# Side-chain swaps in a minibinder against a CBM9 domain protein

The target was a carbohydrate binding protein from Victivallis that contains a CBM9 domain. Its site spanned strands, helices and loops, with hydrophobic side chains lying among charged and polar ones.

Target sequence: MKNLFLLLLFCAATVSGARLFEEAELRRTAVPPAIDGQLEALWFDRAVPYNLGDHNGKLNNLIVENYLTIVRLLWDEEYLYAAFVCSTDAVETRFAKRDDPLYESELCELMLAFPGGSRLLELSIAPNGVIYDALVRWNRDNRIEADASYDIHGLKSAVSLRQSAPGRLVWTAELAIPWKALAPFRPGNGKLLRGNLLRYERLSDPELRSRNVPAAGTGDPAYLPLSLFPTQVRGWAAAPSSLGPLRLTE

The starting design, a 68-residue minibinder: MSVEERLEEFIEALEAKAEEAAANEGRKIPVRVSSEGLGLHFPFSNAKAIRNATGVFKDLLEEQKEKR

Co-folded model of the target and the binder:
Amino acid sequence: MKNLFLLLLFCAATVSGARLFEEAELRRTAVPPAIDGQLEALWFDRAVPYNLGDHNGKLNNLIVENYLTIVRLLWDEEYLYAAFVCSTDAVETRFAKRDDPLYESELCELMLAFPGGSRLLELSIAPNGVIYDALVRWNRDNRIEADASYDIHGLKSAVSLRQSAPGRLVWTAELAIPWKALAPFRPGNGKLLRGNLLRYERLSDPELRSRNVPAAGTGDPAYLPLSLFPTQVRGWAAAPSSLGPLRLTE
Amino acid sequence: MSVEERLEEFIEALEAKAEEAAANEGRKIPVRVSSEGLGLHFPFSNAKAIRNATGVFKDLLEEQKEKR
């Protein structure tokens, strides 16, 4: 037991415990999910669940204890569908209009690369339903420009918030993203889309910030980024190396 | 199996894993809990994390029951 414990500690540090998945499977659905902030049976029957880890690739007890985040993906010929189920101890939203700079609040985010590799669609949703969408251009490892005036025509989104016990909140975000927003990408069985699913938390409690210091390193411990695919460039959430394979399947 | 039945089974599995994790408190042993359409990966044994996850799925179960 002690030797196994020591080996697992060493392996966890070596494996960088946040790289849980090599790719995400997006299963096709014949029936479109309702986008109303509540998960219906379809999500449980078809979608593969993925839980998010520390975006910087660290073992972080705060994430697993307080900020459990489960993402699910589906597709059909018209839409990419995404669902986030987020556990939290507080919900803070300060923005009231679309495309406000949500990076200063709690949000869920998708980053979806266009074919050709020089652009991505950045789409965020806050617990109050406020949307930020932007077209981002980058060159190698740099994010060069963001056009926050860009809007995804035909986007459907909804959130719900439930308090089930004192100090425990769960919020759910559902999104339907038209494939035409990612033209010329065309969905189909076996097709590969590069992207990431993320959650950003701002920690207002000094005790939680203190617990985040080891994972934050030289970064701001009030900032807690989570993702499906951890970054290879510390401190930059949208780094090209953090986009991973999203495979469309039947 | 219905979604309700799947959630009930998964919650029981999580509760059993939380008891096991409590007995192994202080050890960095990975924990995986999975069933059809439901799954979680914990990078280490953490009873608090598993109990928090159980609460999330209990909330989802109540939502399923309320939709009926």
């Amino acid at each position: 037991m002690k030797n196994l414990f020591l080996l697992l500690l060493f392996c966890a540090a070596t494996v960088s415990g946040a790289r849980l998945f090599e790719e995400a499977e997006l299963r096709r659905t014949a029936v479109p999910p309702a986008i109303d902030g509540q998960l219906e049976a379809l999500w449980f029957d078809r979608a593969v669940p993925y839980n998010l880890g520390d975006h910087n690739g660290k073992l972080n007890n705060l994430i697993v204890e307080n900020y459990l985040t489960i993402v699910r993906l589906l597709w059909d010929e018209e839409y990419l569908y995404a669902a986030f189920v987020c556990s939290t101890d507080a919900v803070e939203t300060r923005f009231a209009k679309r495309d406000d700079p949500l990076y200063e609040s709690e949000l869920c985010e998708l980053m979806l690369a266009f074919p050709g590799g020089s652009r991505l669609l950045e789409l965020s949703i806050a617990p109050n339903g406020v949307i930020y969408d932007a077209l981002v251009r980058w060159n190698r490892d740099n994010r060069i420009e963001a056009d926050a005036s860009y809007d995804i025509h035909g986007l459907k989104s909804a959130v719900s918030l439930r308090q089930s016990a004192p100090g425990r909140l769960v919020w759910t975000a559902e999104l339907a993203i038209p494939w035409k927003a990612l033209a010329p990408f065309r969905p189909g069985n076996g097709k590969l889309l590069r992207g990431n699913l993320l959650r950003y938390e701002r920690l207002s409690d000094p005790e939680l910030r203190s617990r985040n210091v080891p994972a934050a390193g030289t970064g701001d411990p009030a900032y807690l980024p989570l993702s499906l695919f951890p970054t290879q460039v510390r401190g930059w959430a949208a780094a090209p190396s953090s986009l991973g394979p999203l495979r469309l399947t039947e | 199996m219905s979604v309700e039945e799947r959630l009930e089974e998964f919650i029981e599995a999580l509760e059993a894993k939380a008891e096991e994790a409590a007995a192994n408190e202080g050890r960095k042993i990975p924990v995986r809990v999975s069933s059809e359409g439901l799954g979680l990966h914990f990078p280490f044994s953490n009873a608090k994390a598993i109990r928090n996850a159980t609460g999330v799925f209990k909330d989802l179960l109540e939502e399923q029951k309320e939709k009926r």

All structures and outcomes here came from a predictive model's view of the interface, not from measurement.

At the start, the binder's first helix met target Ala41, Phe44 and Asp45, and its second strand lay against target Asn51, Leu59, Leu68 and Ile70. Its second helix ran from target Glu65 to Gln38 and Leu39. Each round made one swap in the best design so far.

## The binder's loops and the ends of its second helix

Round 1 put glycine in place of binder Asn46, and the variant was predicted to bind worse. This loop asparagine had rested against target Glu65 and hydrogen bonded to it. With glycine the binder could not be placed reliably, perhaps because the bond was gone and the loop was more flexible.

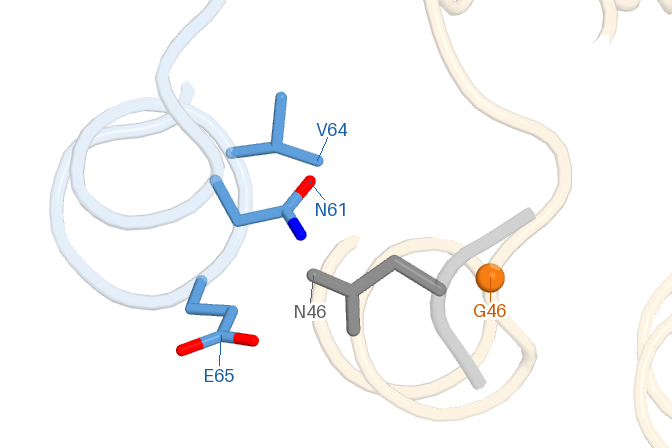
Glycine in place of binder Asn46 near target Asn61, Val64 and Glu65, with the old side chain gray, the new residue orange and target residues blue. Throughout, dashed lines are the polar contacts of just the one model drawn; the text counts only contacts that most of the models share.

Tyrosine in place of Ala49, in the binder's second helix, was predicted to bind worse in round 2. Alanine had fitted against target Val64 and Glu65, whereas tyrosine gave no dependable pose. A spot that suited a methyl group may have had no room for a ring.

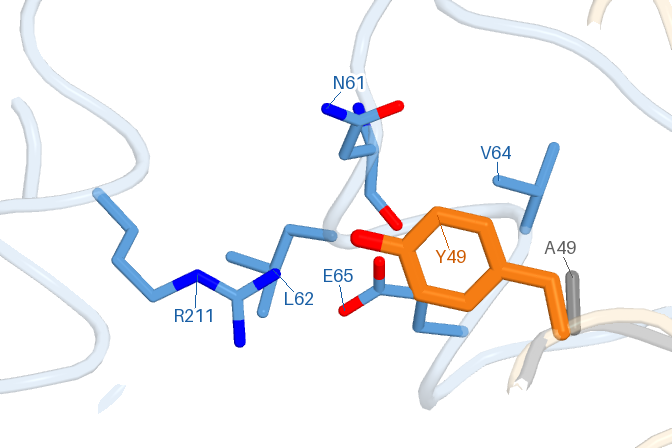
Tyrosine in place of binder Ala49, overlaid near target Val64, Glu65 and Arg211.

In round 3, tyrosine in place of binder Arg27 also made predicted binding worse. This loop arginine had no consistent contact with the target, and the variant's position was uncertain, so the contacts did not explain the result.

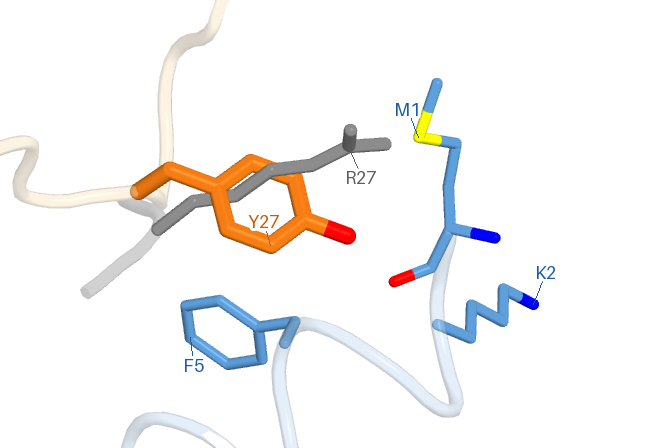
Tyrosine in place of binder Arg27, overlaid near target Met1, Lys2 and Phe5.

Round 4 tried glutamine in place of binder Glu66, late in the second helix, and it was predicted to bind worse. Glutamate had formed a salt bridge with target Arg162. Glutamine has a similar shape but no charge, a plausible cause, although the variant's pose was too uncertain to check.

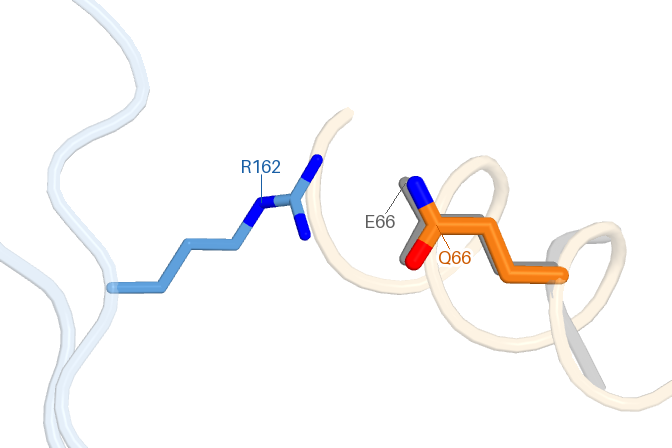
Glutamine in place of binder Glu66, with target Arg162.

With valine in place of Gln64 in the same helix, the binder of round 5 was predicted to bind far better. Glutamine had hydrogen bonded to the backbone of target Leu39. Valine instead lay against target Phe44, and covering that ring with a nonpolar group was probably worth more than a bond that water could also supply. Binder Glu63 gained contact with target Gln38 and a salt bridge to Arg162, while the second strand shifted some contacts and let go of target Leu59. Val64 was carried forward.

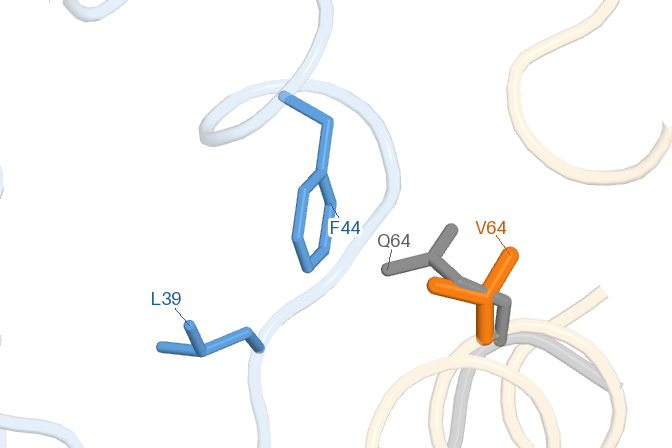
Valine in place of binder Gln64, overlaid near target Leu39 and Phe44.

Round 6 put arginine in place of binder Ala49, which was predicted to bind worse than the Val64 design. Alanine now only grazed target Glu65. Arginine made a salt bridge to it and touched target Asn61, but also approached the positive charge of target Arg211. The binder moved, losing contacts with target Leu68, Ile70 and Arg72. As with tyrosine, bulk was a likely problem, here perhaps compounded by repulsion.

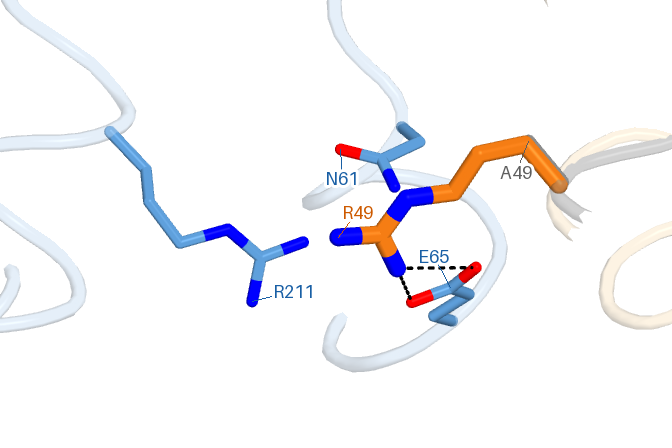
Arginine in place of binder Ala49, overlaid near target Asn61, Glu65 and Arg211.

## The binder's first helix and second strand

Arginine in place of binder Ala13 was predicted to bind far worse in round 7. This first-helix alanine had no regular partner on the target, and no reliable complex emerged. The contacts offered no explanation, though a long, charged side chain might have disturbed the binder's own fold.

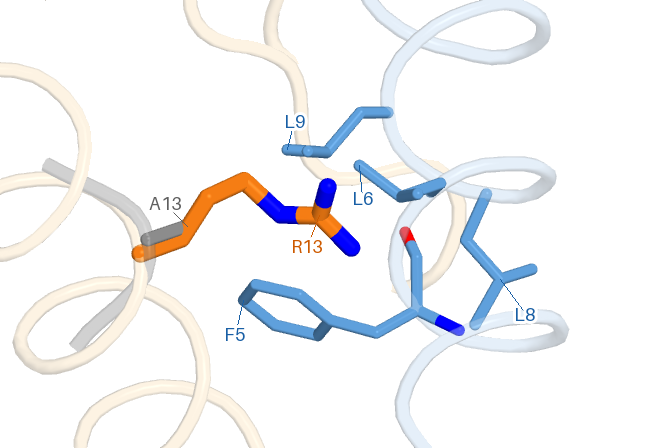
Arginine in place of binder Ala13, overlaid near target Phe5, Leu6, Leu8 and Leu9.

In round 8, aspartate in place of the binder's own Phe44 left predicted binding far worse. The ring, on the second strand, had only brushed target Glu65, yet the variant had no trustworthy pose. Aspartate may have been repelled by that glutamate, or the ring may have supported the binder's structure.

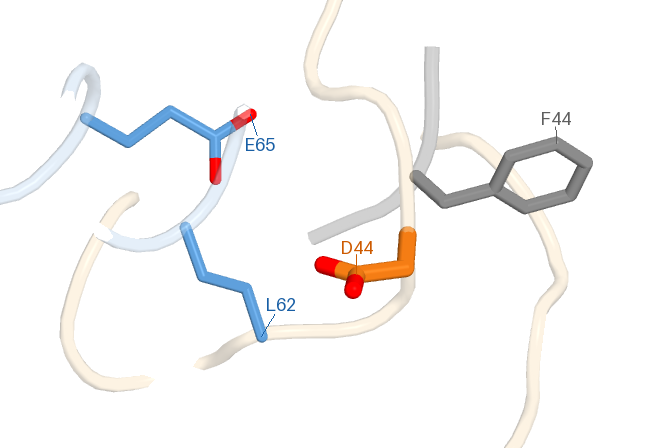
Aspartate in place of binder Phe44, overlaid near target Leu62 and Glu65.

## Along the face of the second helix

Round 9 used asparagine in place of binder Val56, and the design was predicted to bind far worse. Valine had sat against target Leu68, while the asparagine variant could not be positioned with confidence. An amide is costly to bury beside leucine, which likely contributed.

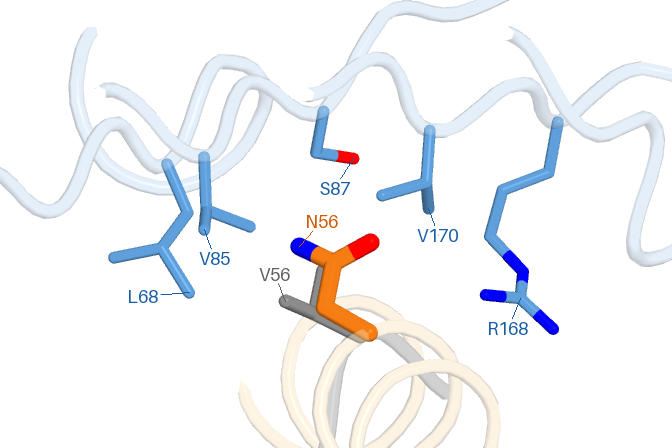
Asparagine in place of binder Val56, overlaid near target Leu68, Val85 and Val170.

Serine in place of binder Asn52, in round 10, was likewise predicted to bind far worse. Asparagine had hydrogen bonded to the backbone of target Glu65, and without it the pose became uncertain. Serine is also polar but may have been too short to span the gap.

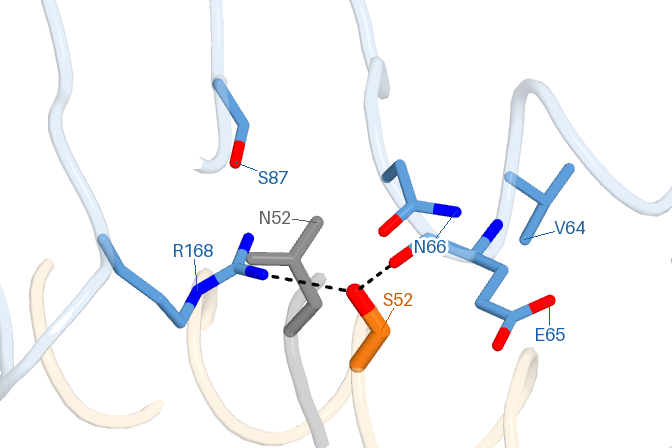
Serine in place of binder Asn52, with target Glu65, Asn66 and Arg168.

In round 11, aspartate in place of binder Glu63 was predicted to bind far better. Both acids touched target Gln38 and formed a salt bridge with Arg162, but aspartate gave up the packing against that arginine and a hydrogen bond to the target's Leu39 backbone.

Keeping the charge on a shorter arm may have let the helix seat differently. In the shifted pose, binder Asn46, Asn52 and Asp59 gained contacts with target Glu65, Arg168 and Val170 respectively, while binder Phe42 and Val56 left target Leu68. Asp63 joined Val64 in the best design so far.

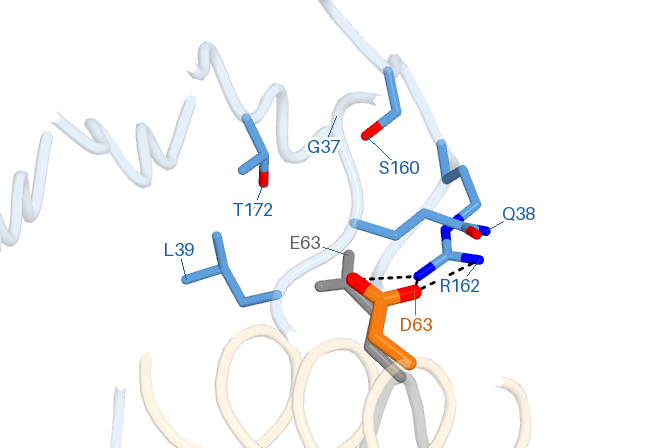
Aspartate in place of binder Glu63, with target Gln38, Leu39 and Arg162.

Round 12 put histidine in place of binder Val56, and predicted binding was far worse. Valine had by then settled against target Val170. Histidine touched target Leu68 and Arg168 and hydrogen bonded to target Ser87 and the Glu65 backbone. However, the pose changed, parting binder Asn52 from target Arg168 and binder Asp59 from target Arg162. Together with round 9, this suggested that a compact nonpolar side chain suited the spot better than a hydrogen bonding one.

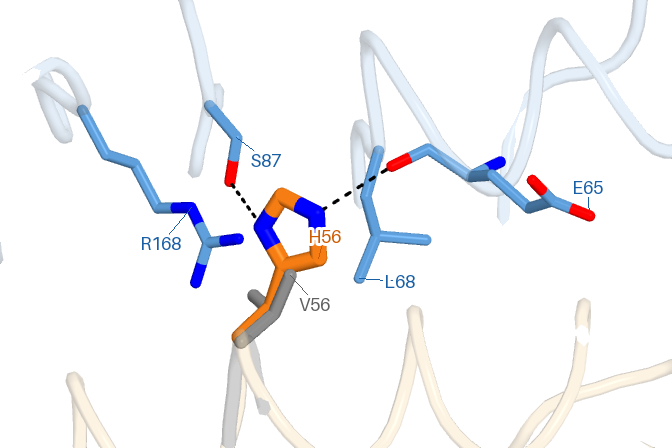
Histidine in place of binder Val56, overlaid near target Glu65, Leu68, Ser87 and Arg168.

With valine in place of Asp59, the binder of round 13 was predicted to bind better. Aspartate had touched target Val170 and formed a salt bridge with Arg162. Valine gave up that charge pair but nestled against target Arg162, Ser164 and Val170, probably suiting the nonpolar surface that a valine and an arginine's carbon chain can offer. The binder shifted, bringing its Leu40 onto target Pro49 and Ile70 and its Phe42 onto target Leu68, though hydrogen bonds to target Glu65 and Gln38 were lost. Val59 was kept.

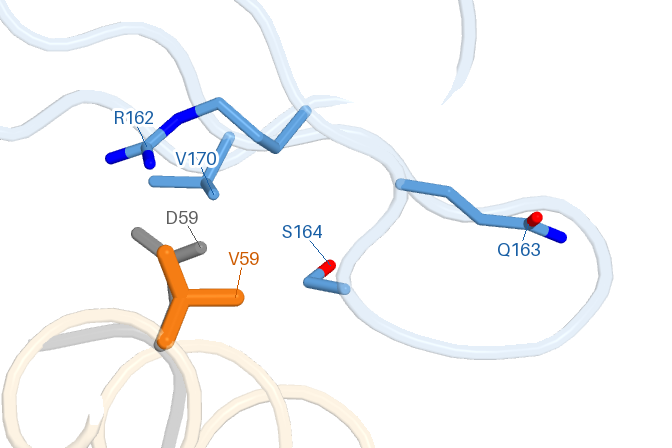
Valine in place of binder Asp59, with target Arg162, Ser164 and Val170.

Threonine in place of binder Asp63 was predicted to bind about as well in round 14. It kept the contact with target Gln38 but lost the salt bridge to Arg162, which paired with binder Glu66 instead. A charge at position 63 therefore seemed dispensable, at least with another acid nearby. Asp63 stayed.

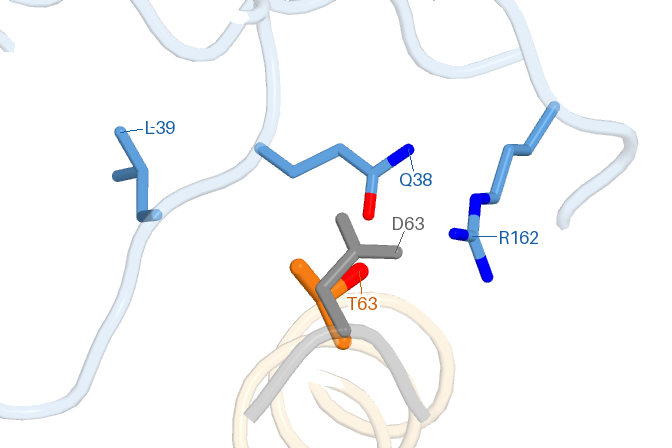
Threonine in place of binder Asp63, with target Gln38, Leu39 and Arg162.

Round 15 tried glutamine in place of binder Asp63, and this was predicted to bind worse. Glutamine still touched target Gln38 and added hydrogen bonds to target Ser160, Thr172 and the Leu39 backbone. Binder Glu62 and Glu66 took over the pairing with target Arg162, but binder Val3 lost target Asp45 and binder Leu40 lost target Ile70. Since glutamate and glutamine each trailed aspartate while threonine matched it, length appeared to matter more than charge.

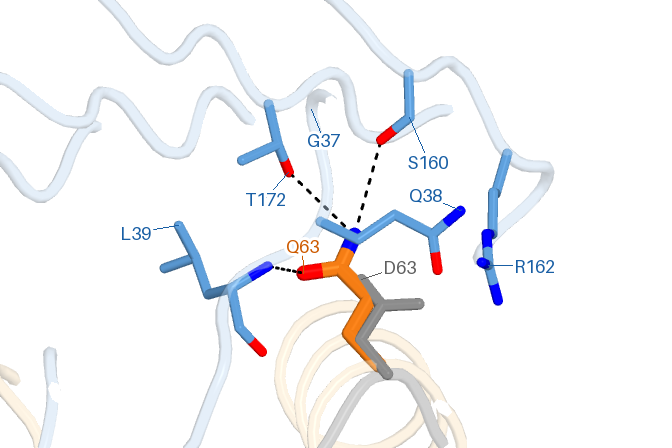
Glutamine in place of binder Asp63, with target Gln38, Leu39, Ser160, Arg162 and Thr172.

In round 16, glutamine in place of binder Asn52 made predicted binding worse. It preserved the contact with target Arg168 and added a hydrogen bond to target Asn66. Farther away, backbone hydrogen bonds formed with target Arg72 and Asn51, while binder Leu40 traded target Pro49 and Ile70 for Leu68. With serine also disfavored, asparagine's intermediate reach seemed the closest fit.

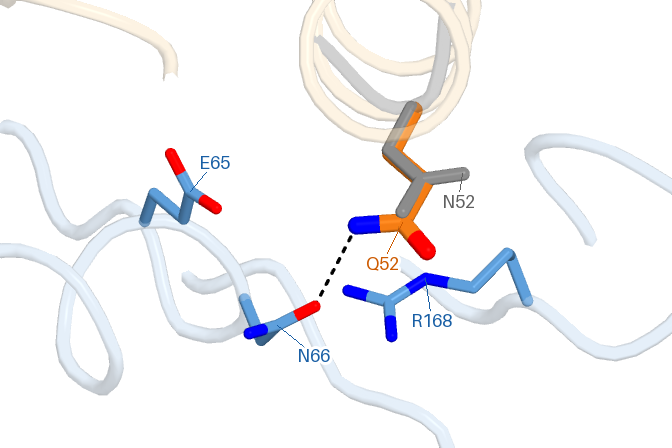
Glutamine in place of binder Asn52, with target Glu65, Asn66 and Arg168.

## The edge of the second strand

Glutamate in place of binder Pro43 left predicted binding about the same in round 17. Proline had only skimmed target Asn61 and Glu65, and glutamate scarcely reached target Glu65, so the position was probably too peripheral to matter much. Pro43 was retained.

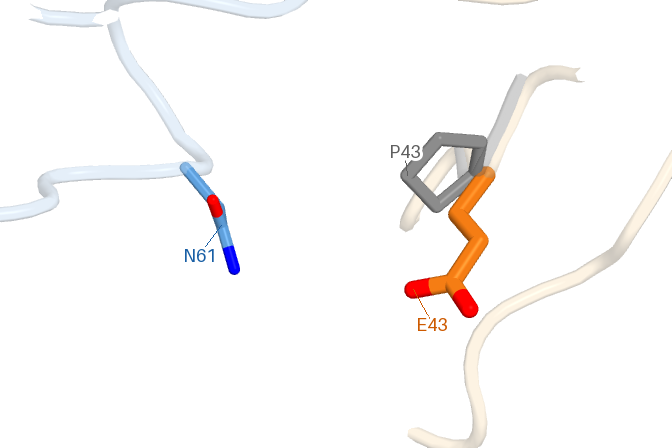
Glutamate in place of binder Pro43, with target Asn61.

## The whole interface

The best design overall came from round 13 and carried Val59, Asp63 and Val64. It was predicted to bind far better than the start, with a confidently modelled interface.

Final sequence: MSVEERLEEFIEALEAKAEEAAANEGRKIPVRVSSEGLGLHFPFSNAKAIRNATGVFKVLLEDVKEKR

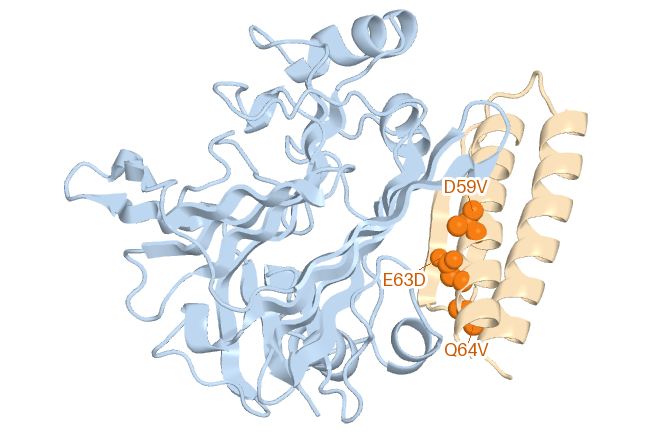
The final complex, with the target pale blue, the binder pale orange and the side chains that differ from the start as orange spheres.

The predictions favored a binder that covered the target's hydrophobic residues with nonpolar side chains. Binder Val3, Leu7, Leu60 and Val64 gathered around target Phe44, and binder Leu40, Phe42 and Phe57 around target Ile70. Compact valines at binder positions 56 and 59 met target Val170.

Around these patches, the favored polar residues were asparagine at binder position 52, against target Arg168, and a short aspartate or threonine at 63, against target Gln38. The final model also paired binder Arg6 with target Asp45, binder Ser45 with target Glu65, and binder Lys67 with target Asp36 and Glu40, though no swap tested these.

On the binder, the predictions argued against bulk at 49, polar groups at 56, long side chains at 63 and aspartate at 44. They also favored keeping Ala13, Arg27, Asn46 and Glu66 over the single alternative tried at each. Added hydrogen bonds or salt bridges did not improve predicted binding when they came from a larger side chain that displaced existing packing.